Client: The target is a putative protein from Helicobacter, possibly a single domain of it: MEEVFKALGLPLNFNKEVIHDEYDLLSQGRKIEIKTARKGLRNNTFQFNGINPKYNYDYIILLGISANDLLYYIIDKKQDHSYKHKERKDTIRINGKEKQLVAMNPGNLANYKLTLSLKDLKPIMGFAEELTKIFGKD

My starting minibinder is: DDKDLVALFIAFRSALKSKDGKSKDAIEDIERLYKKQKKLMLKKVKKSNSETFKIFAKVVIELIEELIEEAKNN

Consultant: None of these binders has been made or tested, so every structure and outcome is a prediction.

Client: In the binder's third helix, F56 rests against target A7 and L8. Would F56R help or hurt the interaction?

Consultant: It is predicted to help, and this design becomes the parent for further changes. R56 keeps contact with target L8 and hydrogen-bonds to its backbone, a bond phenylalanine cannot offer and a likely source of the gain.

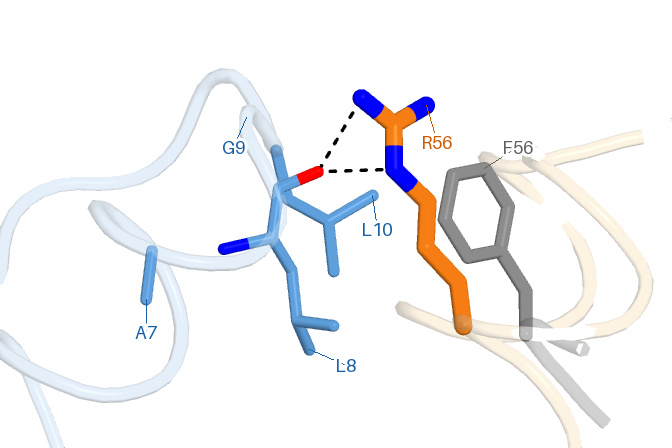
F56R beside target A7 and L8, with the old side chain gray, the new one orange and target residues blue. Only one of the repeated predictions is pictured each time, with dashes for its possible hydrogen bonds; the discussion ignores those that don't recur across predictions.

Client: Binder F12, in the first helix, touches target L70. Should I prioritize F12E?

Consultant: No, predicted binding falls sharply, and no reliable pose emerges. Putting a charge against leucine probably spoils a hydrophobic contact.

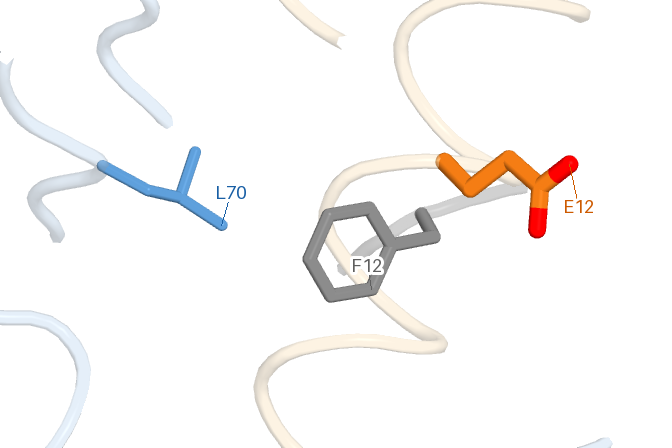
F12E next to target L70.

Client: Binder D25, in the second helix, only grazes target R38. Your verdict on D25Y: tighter, looser or the same?

Consultant: Much looser in the prediction, with no dependable placement. So slight a contact hardly explains that, though the added bulk or the lost negative charge may matter.

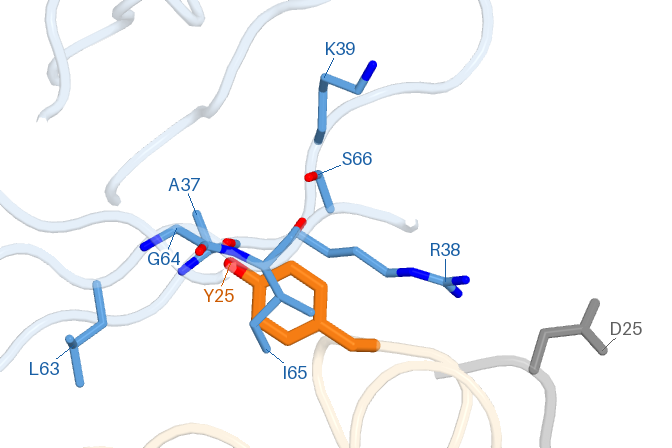
D25Y laid onto the parent's pose, near target R38 and I65.

Client: Back to binder R56, which bonds to the backbone of target L8. Would R56Y help or hurt?

Consultant: Help, by the prediction, so Y56 enters the parent. It lies against target V4, A7 and L8, and binder D2, L5 and V6 recover contacts lost with arginine. Tyrosine may suit this spot by combining a ring for packing with a polar tip.

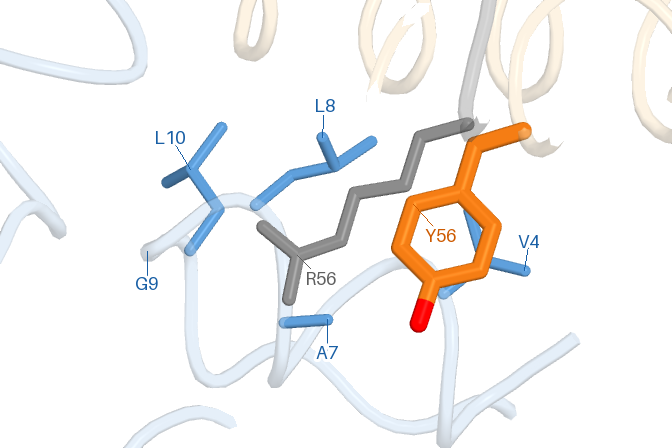
R56Y alongside target V4, A7 and L8.

Client: G21, in a binder loop, has no steady contact with the target. Does G21L deserve priority?

Consultant: Yes, predicted binding rises, and this is the new parent. L21 reaches target R38, and binder S18 gains a hydrogen bond to target T36, although binder D20 loses one. Leucine probably helps by covering the hydrocarbon stretch of the arginine.

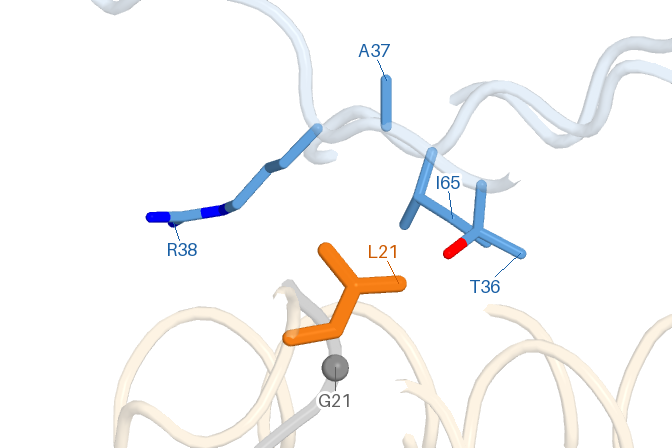
G21L near target T36, R38 and I65.

Client: Binder R13, in the first helix, leans on target F14. Is R13I tighter, looser or the same?

Consultant: Far looser, as modelled, and its position on the target becomes uncertain. A short, branched isoleucine may be unable to replace arginine's reach and charge beside the aromatic ring.

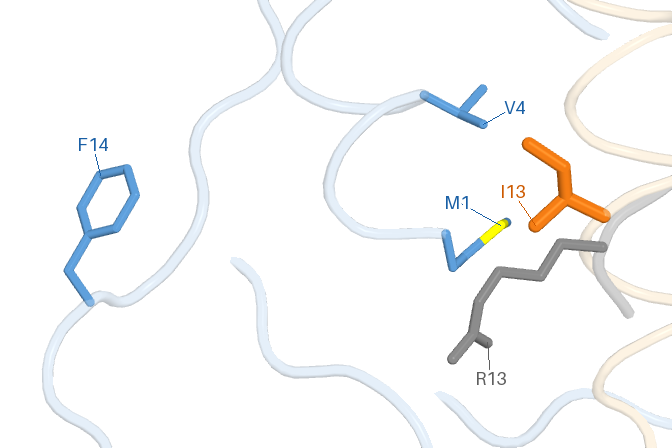
R13I with target M1, V4 and F14.

Client: In the binder's second helix, D29 forms a salt bridge with target R38 and touches target S66 and A67. Would D29P help or hurt?

Consultant: It is expected to hurt badly, leaving no convincing bound arrangement. Proline lacks the backbone hydrogen that a helix uses for bonding, so it likely distorts this segment.

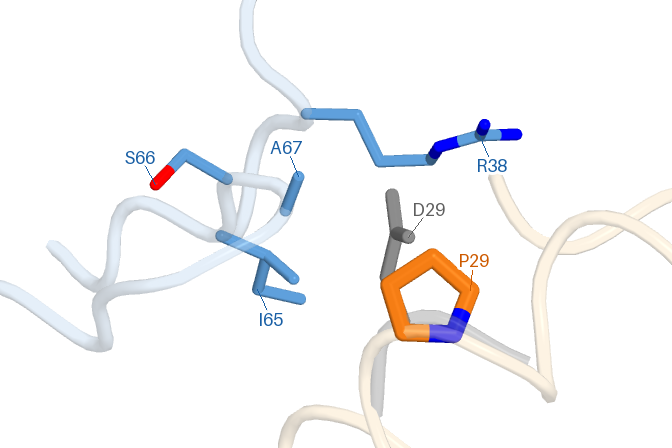
D29P beside target R38, S66 and A67.

Client: The binder's loop residue L21 sits against target R38. Should I prioritize L21F?

Consultant: No particular reason; predicted binding is about the same, and leucine stays. The ring spreads over target T36, A37, R38 and I65, but contacts elsewhere are both gained and lost, perhaps cancelling any benefit.

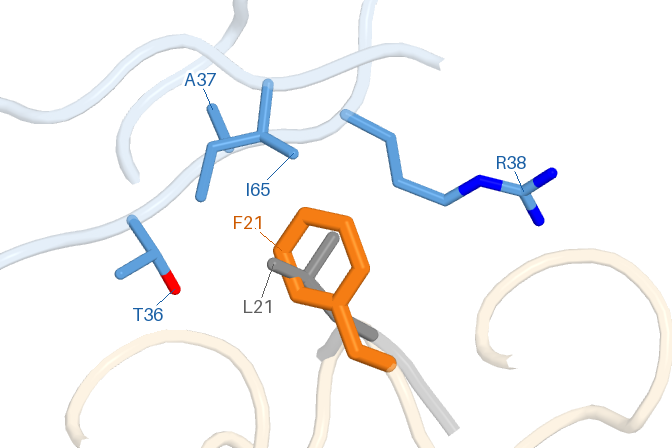
L21F among target T36, A37, R38 and I65.

Client: In the binder's first helix, S14 touches target I34, and A15 brushes target T36 and I65. Binder L21 meets target R38, and binder L33, in the second helix, meets target N68 and D69. What is the verdict on S14T, A15I, L21F and L33D together?

Consultant: Much looser, by the prediction, with no trustworthy pose. L21F is neutral alone, which casts suspicion on the others without singling one out. Aspartate removes a hydrophobic side chain, while threonine and isoleucine branch near the backbone and may crowd the helix.

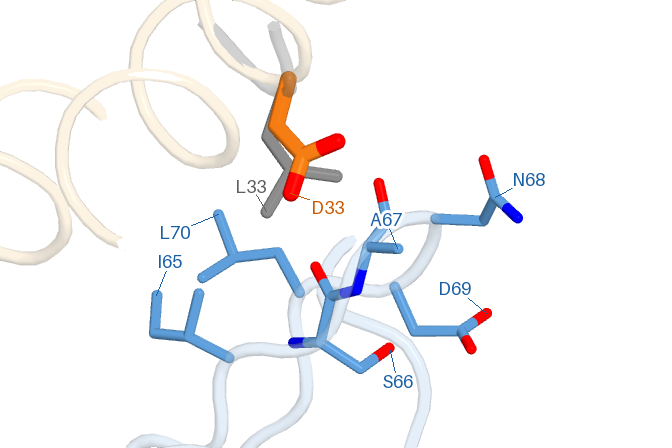
L33D laid onto the parent's pose, near target N68, D69 and L70.

Client: Taking binder S14 alone, next to target I34, would S14F help or hurt?

Consultant: Neither, really, in the prediction, so serine stays. The ring reaches the target's F14, D24, L25 and I34. There seems to be room for it, but the contacts don't explain why filling that room brings no gain.

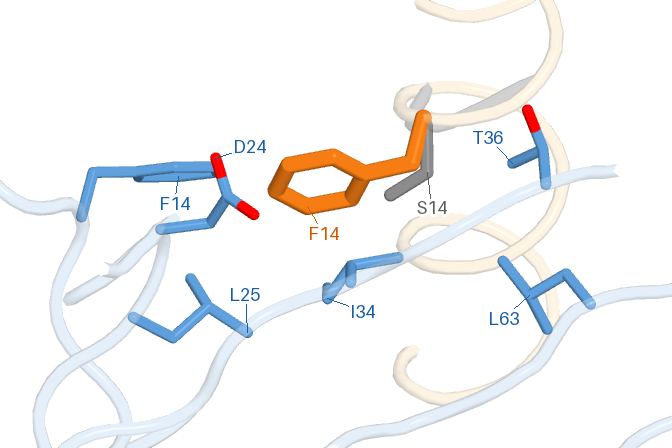
S14F with target F14, D24, L25 and I34.

Client: Binder D20, in the loop, skims target T36 and N49. Should D20E move up my list?

Consultant: Not especially; computed binding is essentially unchanged, and the parent stands. The longer side chain hydrogen-bonds to target N49, but that may merely replace a bond to water.

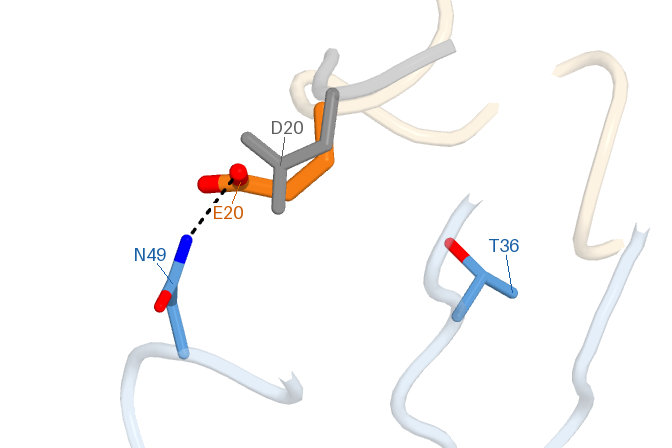
D20E near target T36 and N49.

Client: Binder A11, in the first helix, is just within reach of target L63, L70, I124 and F127. Is A11V tighter, looser or the same?

Consultant: Tighter, as predicted, and it joins the parent. V11 settles against target L70, I124 and F127, and binder Q37 also meets that leucine. Valine probably fills a hydrophobic hollow that alanine leaves partly empty.

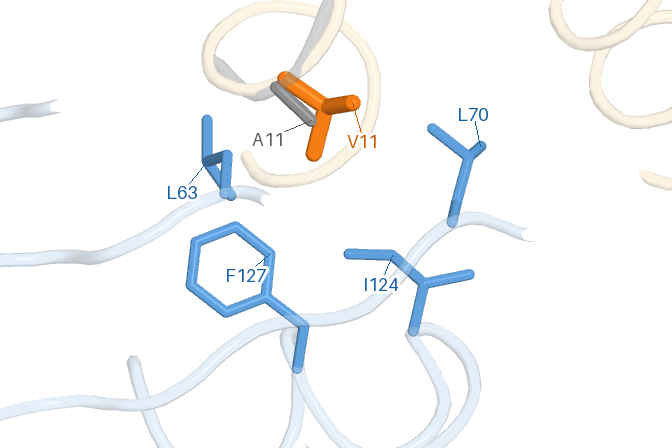
A11V among target L63, L70, I124 and F127.

Client: Earlier in that helix, binder V6 contacts target F5, L8 and L10. Would V6A help or hurt?

Consultant: Neither, as modelled, and the parent keeps valine. Alanine touches the same residues, and binder I10 picks up target F5, which may compensate for the smaller side chain.

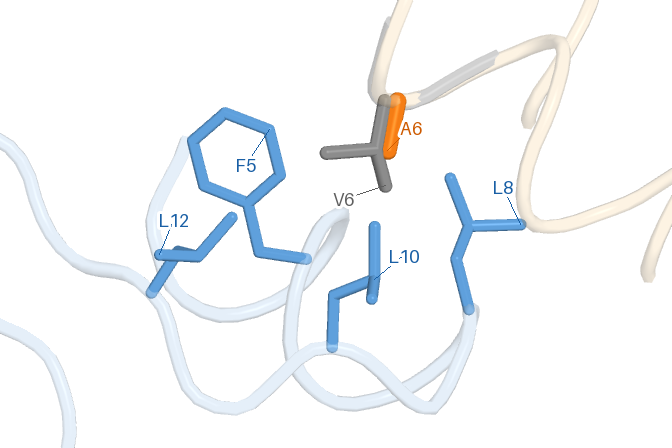
V6A beside target F5, L8 and L10.

Client: Binder S14 now only grazes target I34, T36 and L63. In the binder's second helix, A26, I30 and Q37 touch target R38, I65 and L70, respectively. Should I prioritize a design with S14T, A26Y, I30T and Q37M?

Consultant: No, expected binding drops steeply, and the binder cannot be placed with confidence. Tyrosine might crowd target R38, and threonine might weaken the hydrophobic contact with target I65. S14T also appears in the earlier unfavorable combination, but never alone, so blame remains unassigned.

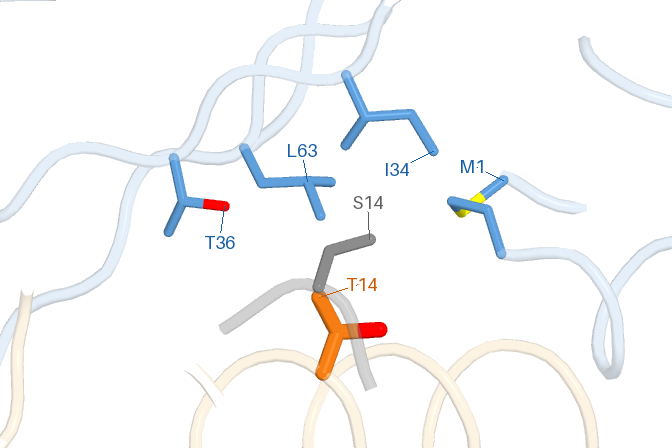
S14T near target I34, T36 and L63.

Client: Binder A15 lightly touches target T36 and I65, and binder A26 lies against target R38. Binder D29 pairs with that arginine and touches target A67, while binder Y56 covers target V4, A7 and L8. Your verdict on A15L, A26S, D29I and Y56R together?

Consultant: Tighter in the prediction, making this the parent. L15 nestles against target T36 and I65, S26 hydrogen-bonds to target R38, and I29 lies against target R38 and A67. R56 again bonds to the backbone of target L8. The added packing and hydrogen bonds may outweigh the lost salt bridge, but no change can take sole credit. Arginine ranks below tyrosine at position 56 when compared alone, so the others may be carrying it.

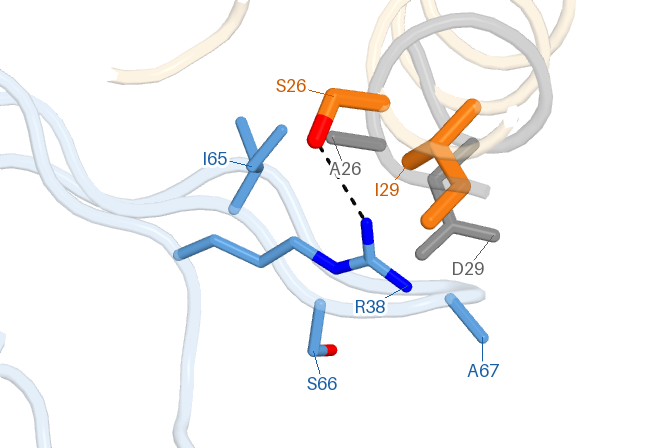
D29I and A26S beside target R38 and A67.

Client: Binder K3, in the first helix, makes a salt bridge with target E129. Would K3R help or hurt?

Consultant: Neither, really; predicted binding holds level, and lysine stays. Arginine rests on target T132 instead, suggesting that this particular salt bridge is dispensable.

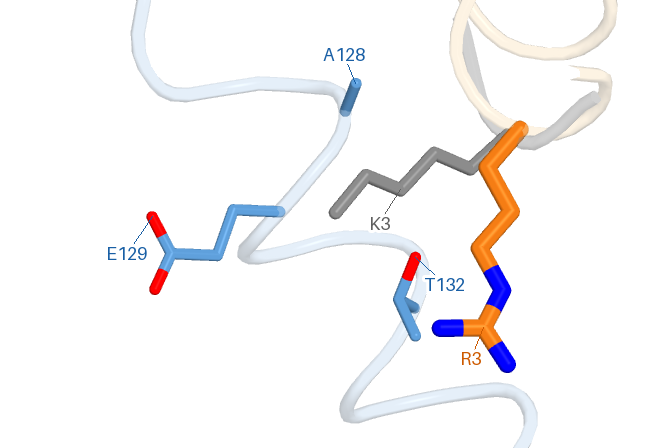
K3R near target E129 and T132.

Client: Which design is best overall?

Consultant: The one carrying A11V, A15L, G21L, A26S, D29I and F56R relative to the start. It is predicted to bind far better than the starting design, with a confidently modelled interface: DDKDLVALFIVFRSLLKSKDLKSKDSIEIIERLYKKQKKLMLKKVKKSNSETFKIRAKVVIELIEELIEEAKNN

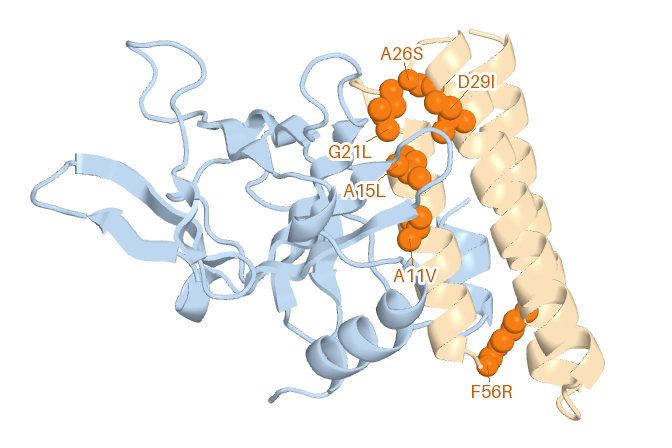
The whole final complex, with the target pale blue, the binder pale orange and side chains that differ from the start as orange spheres.

Client: What does this target want from a binder?

Consultant: The predictions favor a largely hydrophobic face on the binder's first helix. Binder V6, F9 and I10 cover the patch around target F5, L12 and F14, while binder V11 and F12 meet target L70, with the valine also reaching target I124 and F127. Valine outranks alanine at position 11, whereas either serves at 6. Binder R13 is worth keeping: it rests on target F14 and, in the final design, forms a salt bridge with target E2.

Around target R38 and I65, they favor a sizeable hydrophobic residue at binder position 21, with binder L15, S26 and I29 supported only as a group, alongside the retained I30 and L33. At binder position 56, beside target L8, tyrosine or arginine is preferred to phenylalanine.

They argue against glutamate at binder position 12, isoleucine at 13, tyrosine at 25 and proline at 29, and against both combinations containing S14T. Extra contacts alone, as with S14F or D20E, do not ensure tighter predicted binding.